Biochemist: This site on NinB, a recombination protein from Betaproteobacteria, mixes aromatic rings with acidic and basic side chains. How does a nanobody cover the rings while accommodating both kinds of charge?

Target sequence: MTAVTQTLFREFVIRTPDTAKGLVAYLKQHVGPAVQRGRPLRVIVTEEETRRTNEQNRFFHGPVLDAIAEQAWWGGKQYPKEFWKEYFRRRYLLKDEYQTPDGEIVQTYWSTADLSSGRFSAFLNQVQAEAASEWGVEFQ

Starting nanobody: QVQLQESGGGLVQAGGSLRLSCVASGRSTSGDVMVWFRQAPGKERKFVAAILGEIIHYAESVKGRFTISRDNAKNTVHLQMNSLKPEDTAVYYCHSEVPLLRKDYWGKGTQVTVSS

Backbone model:
Amino acid sequence: MTAVTQTLFREFVIRTPDTAKGLVAYLKQHVGPAVQRGRPLRVIVTEEETRRTNEQNRFFHGPVLDAIAEQAWWGGKQYPKEFWKEYFRRRYLLKDEYQTPDGEIVQTYWSTADLSSGRFSAFLNQVQAEAASEWGVEFQ
Amino acid sequence: QVQLQESGGGLVQAGGSLRLSCVASGRSTSGDVMVWFRQAPGKERKFVAAILGEIIHYAESVKGRFTISRDNAKNTVHLQMNSLKPEDTAVYYCHSEVPLLRKDYWGKGTQVTVSS
């Protein structure tokens, strides 16, 4: 069911002052009409790094893990997405290892949400390469 | 180097229970995929149950009857086997998959025999 009123969506990446001028011009054009029709604009200013890592995280948790869970056979069985998520975190994202006062060894692992864009790209390459080589997973 | 030692096997009547233990030495296995396999005479090893962190999986044939658990302080994984059937008769093997090293280790196995 297509809505009659279209939702405004425009994205700016501010790499130079000239791009910032474009954002200002856009706001000047659209703020008044948006208020008038009762559909105020929402402006989110964040570093491009955060947007990129959010996209990488969606790609990991969706298509990458889906492909692995659907295609990989290991020890005569297939494991679900959550297994592979935890496996690859333990494989590639070890953060710390320490001993509690009670003598228990505790290992901690980076959340994919905390990875820089560069580290996430490397992680994704490692996961896809290993899944392809060890379990024959094909990615599209 | 990891060494895995199973115990708790034996002879039990159908409908009975056994608790298997797998004690690891050489390194902590808290970050590993710990797996129980079983092998009946003349057959290939078959998956029984796995635990990775808090994620647990069972073969359909044992779901509801077997429970895998671990005690990280003792570096031990357990398999509680209830409502045992003659078809559960096999040598049960403990297996460790180490994600960080991409290596695996096998125990020597423990015999479980379920009589009717």

Structural biologist: We can compare mutants with the baseline, the best design so far, numbering each chain sequentially without an antibody scheme. All structures and binding outcomes here come from computation, not measurement.

Biochemist: Take G31E with V33I in CDR1. Gly31 only grazes the target, while Val33 rests on target Phe83 and Tyr87.

Structural biologist: The mutant underperforms in silico. Glu31 forms a salt bridge with target Arg90 and Ile33 adds target Trp74, but binder Ser28 loses target Ile105. These contacts don't explain the decline.

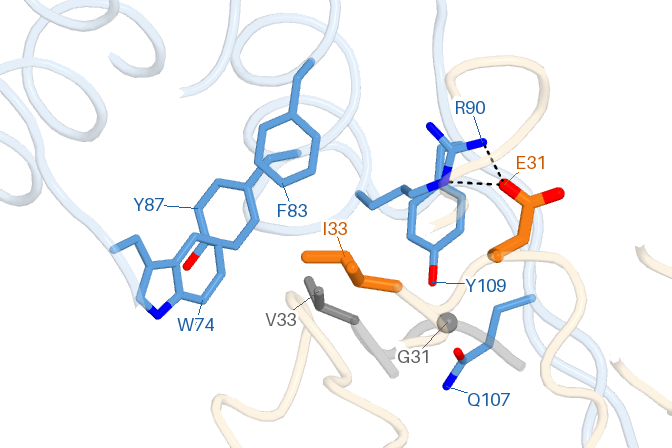
G31E and V33I near target Trp74, Phe83, Tyr87 and Arg90, with old side chains gray, new ones orange and target residues blue. Throughout, dashed lines are the polar contacts of just the one model drawn; the description keeps to bonds found in a majority of the models.

Biochemist: What about H57L in CDR2, where histidine touches target Pro80?

Structural biologist: It ranks better and becomes the baseline. Leu57 keeps that contact and adds target Lys77 and Tyr79. A nonpolar side chain probably suits the rings and the lysine's hydrocarbon stem.

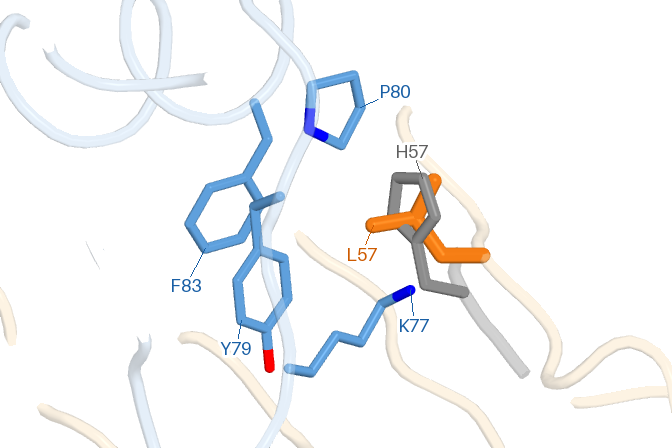
H57L beside target Lys77, Tyr79 and Pro80.

Biochemist: Now G31Y, L57A and L100R. Gly31 contributes little contact, and Leu57 lies against that loop. Leu100, in CDR3, touches target Leu94 and makes a backbone hydrogen bond with target Arg91.

Structural biologist: This combination outperforms the baseline in silico, and all three carry forward. Tyr31 lies against target Val106, Gln107 and Tyr109, hydrogen-bonding to the Gln107 backbone and making a backbone hydrogen bond with target Arg90. Ala57 retains only Tyr79, which binder Ala50 now meets too, and Arg100 keeps leucine's contacts. The tyrosine's reach across the strand is a plausible cause, though it isn't isolated.

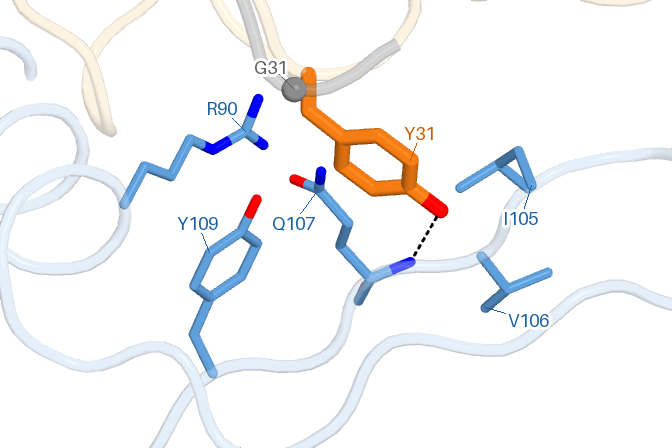
G31Y with target Arg90, Val106, Gln107 and Tyr109.

Biochemist: How about G53S, Y58I and R102P? In CDR2, Gly53 skims target Arg90 and Tyr58 has a backbone hydrogen bond with target Lys77. In CDR3, Arg102 forms salt bridges with target Glu130 and Glu134, close to target Arg91.

Structural biologist: They rank far worse. Ser53 makes little contact and Ile58 keeps the backbone bond, but Pro102 has no lasting partner, and binder Arg100 loses its bond to Arg91. I suspect the missing salt bridges, although proline could also distort the loop.

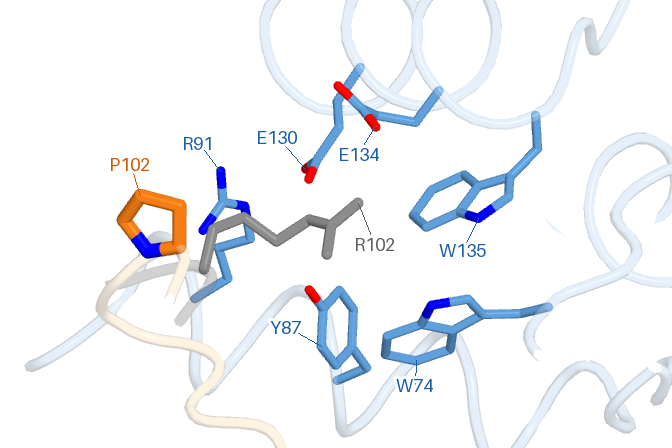
R102P near target Arg91, Glu130 and Glu134.

Biochemist: Consider A50G, L52R and L101R. Ala50 touches target Tyr79, Leu52 nestles among target Phe83, Glu86, Tyr87 and Arg90, and Leu101 just brushes target Arg91.

Structural biologist: The mutant underperforms badly in silico, and its position on the target is too uncertain to read contacts. Burying Arg52 beside Arg90 could be costly, but any of the substitutions may contribute.

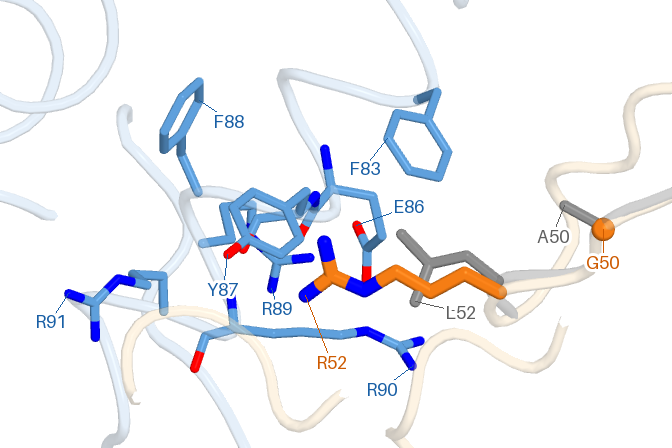
L52R and A50G, laid onto the earlier design's pose, near target Phe83, Glu86, Tyr87 and Arg90.

Biochemist: And Y58N, at the residue bonded to target Lys77?

Structural biologist: The ranking is essentially unchanged, so Tyr58 stays. Asparagine preserves the backbone hydrogen bond, suggesting that the ring matters little.

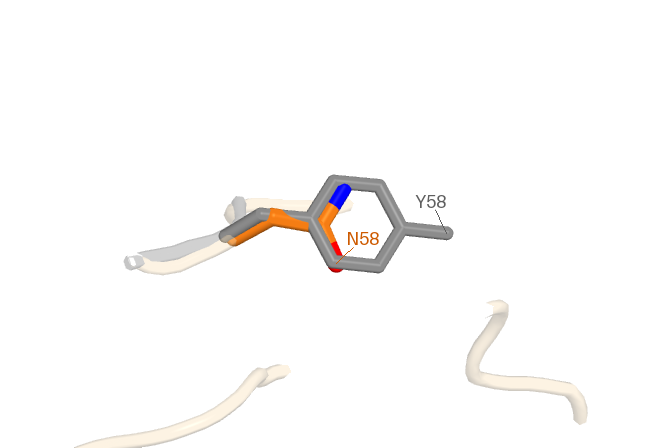
Y58N, with no target residue close enough to be drawn.

Biochemist: Ile55 in CDR2 lies against target Glu82, Phe83 and Glu86. What does I55R do?

Structural biologist: It ranks worse. Arg55 gains a salt bridge with Glu82 and still touches Phe83, but loses Glu86. An exposed ion pair, competing with water, may not repay the loss of isoleucine's compact hydrophobic fit.

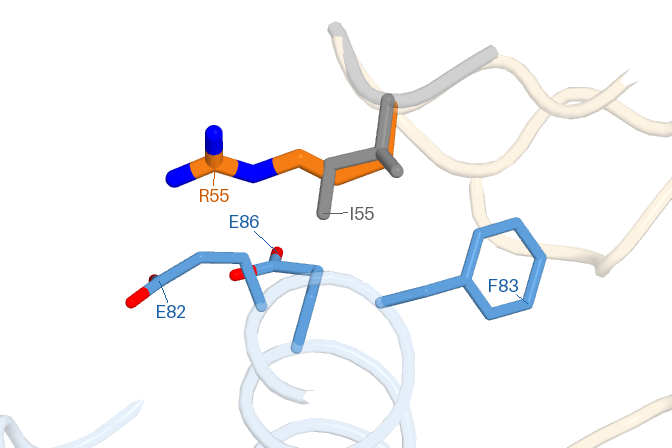
I55R beside target Glu82, Phe83 and Glu86.

Biochemist: What about L52S, changing the leucine among target Phe83, Glu86, Tyr87 and Arg90?

Structural biologist: That substitution alone ranks far worse, and no reliable arrangement of the complex emerges. Serine is probably too small and polar to cover those rings, which points to Leu52 as a hydrophobic anchor.

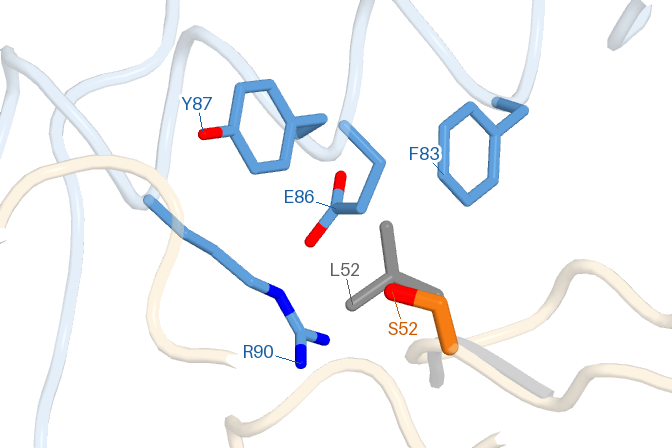
L52S, laid onto the earlier design's pose, with target Phe83, Glu86, Tyr87 and Arg90.

Biochemist: Take Y31F with G53D. Tyr31 spans the target strand and bonds to Gln107 and Arg90, while Gly53 hardly reaches that arginine.

Structural biologist: In silico, the pair underperforms by a wide margin. Phe31 keeps the strand packing but loses both hydrogen bonds. Asp53 pairs with Arg90, yet sits near the negative target Glu86. Either the missing hydroxyl or that repulsion could be responsible.

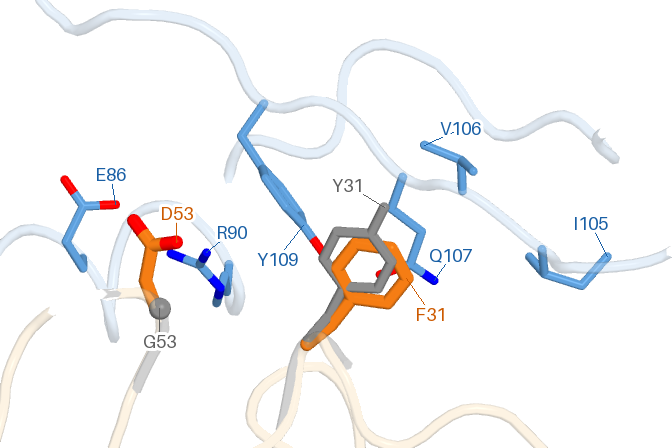
Y31F and G53D with target Glu86, Arg90, Gln107 and Tyr109.

Biochemist: What happens with R102K, where arginine bridges target Glu130 and Glu134?

Structural biologist: It ranks about level, and Arg102 remains. Lysine preserves both salt bridges, so a positive charge on a long side chain appears sufficient.

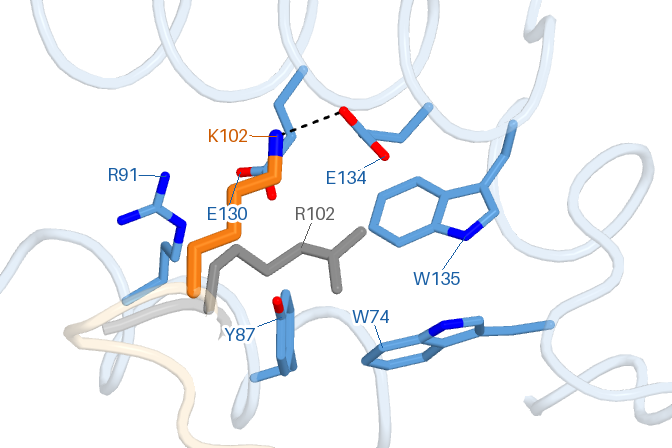
R102K near target Arg91, Glu130 and Glu134.

Biochemist: Then Y31H with I55S, changing the tyrosine on the target strand and the isoleucine against target Glu82, Phe83 and Glu86?

Structural biologist: This mutant ranks far worse. His31 still bonds to the target Gln107 backbone, but packs only against Tyr109 and loses the Arg90 bond. Ser55 retains just Phe83. Thinner packing at both places is the likely cost.

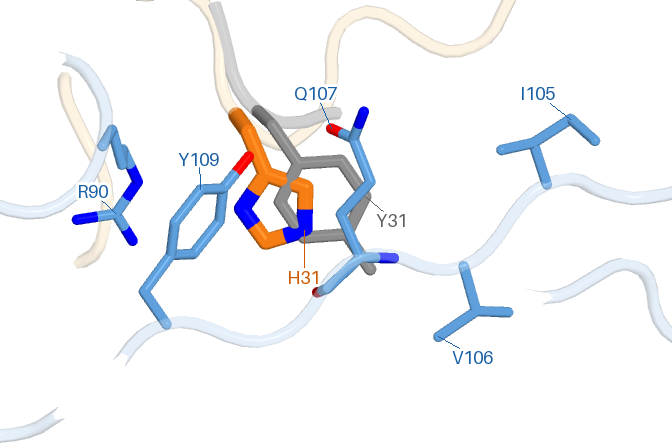
Y31H beside target Arg90, Val106, Gln107 and Tyr109.

Biochemist: How does Y31Q fare with G53D, again replacing the strand-bound tyrosine and the glycine near target Arg90?

Structural biologist: It underperforms in silico. Gln31 hydrogen-bonds to Arg90 and touches target Tyr109, but gives up Val106 and Gln107. Asp53 sits near target Glu86, this time without a salt bridge. Both changes could hurt.

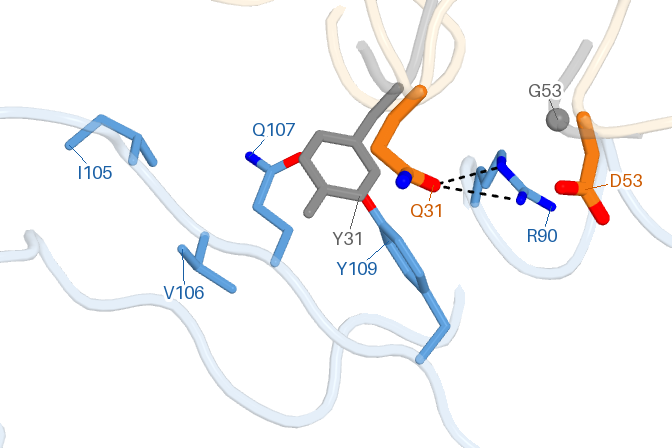
Y31Q and G53D with target Arg90, Gln107 and Tyr109.

Biochemist: And G53S by itself, at that slight contact with target Arg90?

Structural biologist: The ranking hardly moves, so glycine stays. Ser53 only skims target Glu86 and Arg90. Its tolerance here, together with that of Y58N, strengthens the suspicion that R102P drives the earlier triple mutant's decline.

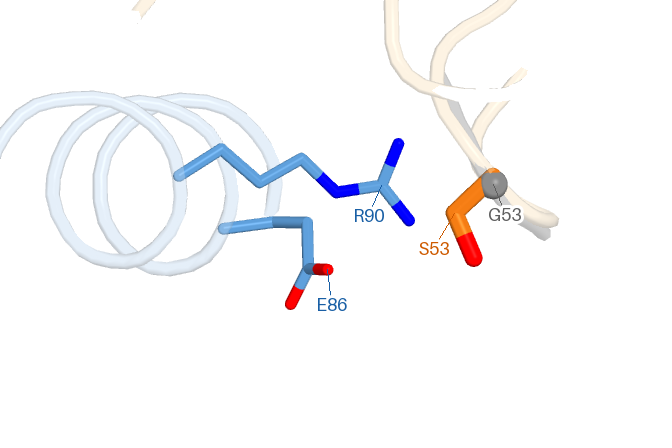
G53S near target Glu86 and Arg90.

Biochemist: What of Y31N with G53E, at the same two positions by the target strand and Arg90?

Structural biologist: They rank worse. Asn31 hydrogen-bonds to Arg90 and touches target Tyr109, while Glu53 forms a salt bridge with Arg90. These bonds apparently don't make up for losing target Val106 and Gln107, though the substitutions' effects can't be separated.

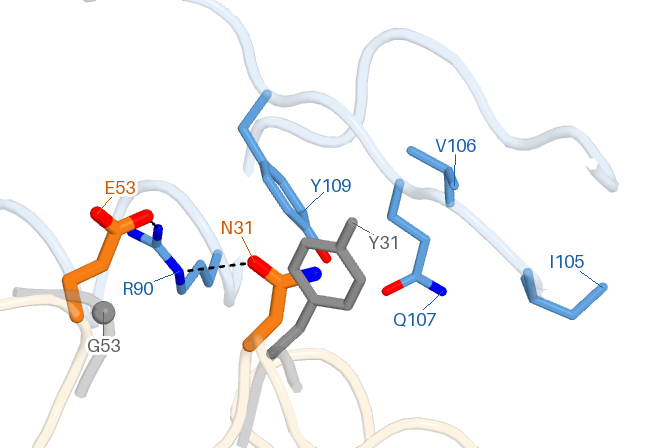
Y31N and G53E with target Arg90, Val106, Gln107 and Tyr109.

Biochemist: Val35 in CDR1 is only just within reach of target Tyr79. What about V35T?

Structural biologist: It ties with the baseline in silico and isn't kept. The similarly shaped threonine stays peripheral. Binder Glu97 and Arg102 gain hydrogen bonds to target Tyr87, without evident benefit.

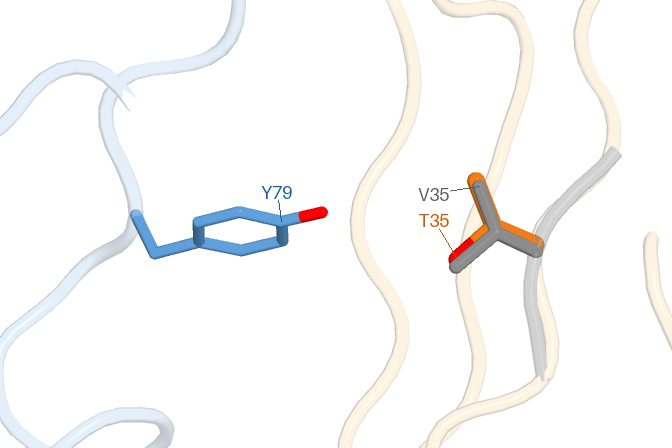
V35T near target Tyr79.

Biochemist: Now S30R with E97H. Ser30 in CDR1 grazes target Arg90, and Glu97 in CDR3 rests on target Trp74.

Structural biologist: The pair ranks better and becomes the baseline. Arg30 forms a salt bridge with target Glu104. His97 keeps Trp74 and adds packing and a hydrogen bond with target Tyr87. A polar ring may suit those aromatics better than a carboxylate does, but either substitution could supply the gain.

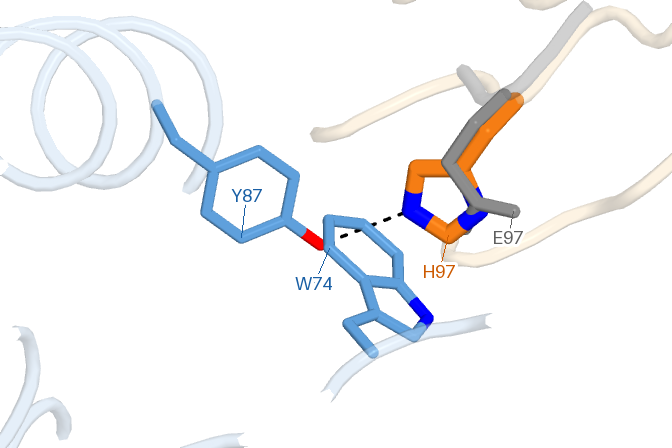
E97H beside target Trp74 and Tyr87.

Biochemist: What about Y31N with H97Y, replacing the tyrosine along the target strand and the histidine against target Trp74 and Tyr87?

Structural biologist: That mutant underperforms in silico. Asn31 bonds to target Arg90 and Gln107 but packs only on Tyr109. Tyr97 touches both rings without the hydrogen bond. Binder Val33 also loses Tyr87, and binder Ile55 loses target Glu86, suggesting a looser fit overall.

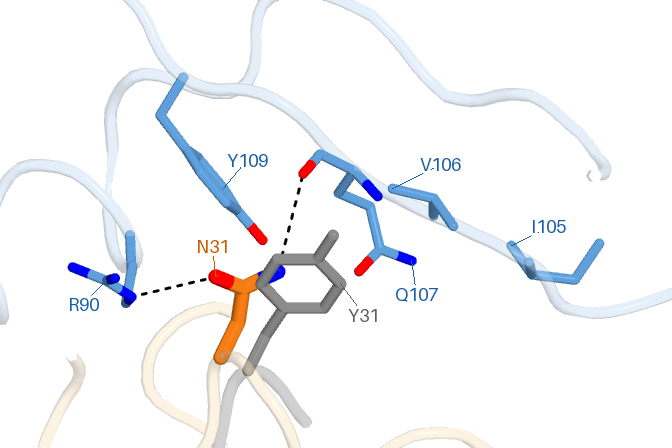
Y31N with target Arg90, Val106, Gln107 and Tyr109.

Biochemist: And G53S with R100N? Gly53 skims target Arg90, while Arg100 touches target Leu94 and has a backbone bond with target Arg91.

Structural biologist: The mutant ranks much the same and isn't carried forward. Ser53 remains marginal, and Asn100 only brushes Arg90, Arg91 and Leu94. The lost contacts seem dispensable here.

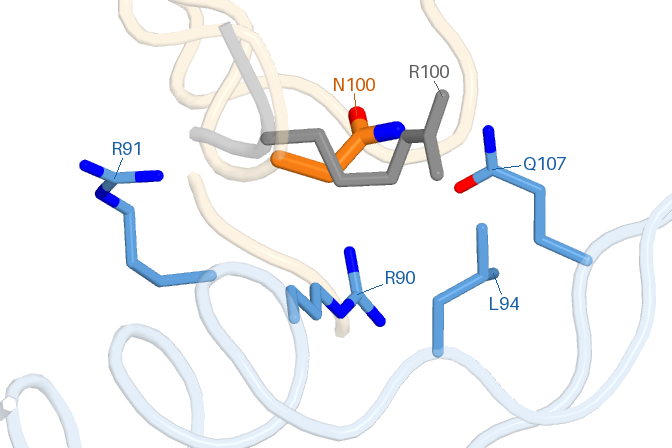
R100N near target Arg90, Arg91 and Leu94.

Biochemist: Which design comes out best overall?

Structural biologist: The one carrying S30R, G31Y, H57A, E97H and L100R. It ranks far better than the start, and its predicted interface is confident.

Final nanobody: QVQLQESGGGLVQAGGSLRLSCVASGRSTRYDVMVWFRQAPGKERKFVAAILGEIIAYAESVKGRFTISRDNAKNTVHLQMNSLKPEDTAVYYCHSHVPRLRKDYWGKGTQVTVSS

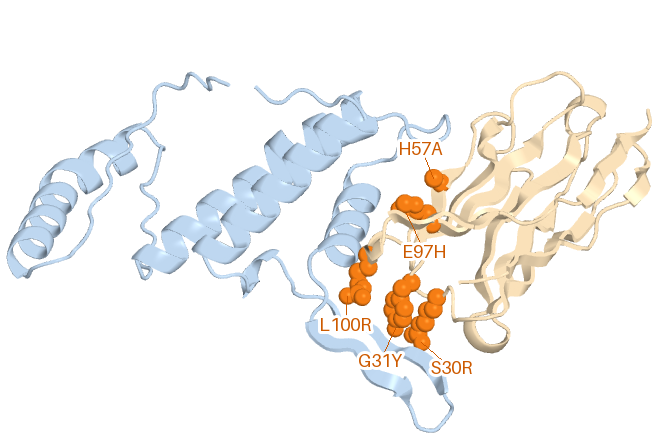
The final complex, with the target pale blue, the binder pale orange and side chains that differ from the start as orange spheres.

Biochemist: So what does this target want from a binder?

Structural biologist: The predictions favor hydrophobic cover for the helix bearing target Phe83 and Tyr87, provided by binder Leu52 and Ile55. Binder Val33 and Pro99 also sit there, though neither is varied alone. Binder position 57 seems to prefer a nonpolar side chain near target Tyr79, and 102 a long cation facing target Glu130 and Glu134.

They also favor binder Tyr31, which both packs and hydrogen-bonds along the target strand, and binder Arg30 with His97, reaching target Glu104 and Tyr87, although that evidence comes from combined substitutions. Binder positions 35, 58 and 100 tolerate small polar replacements.

The predictions argue against polar or charged replacements at binder positions 52 and 55 and, less directly, against acids at 53 or proline at 102. A new salt bridge is not enough reason to give up close packing on this surface.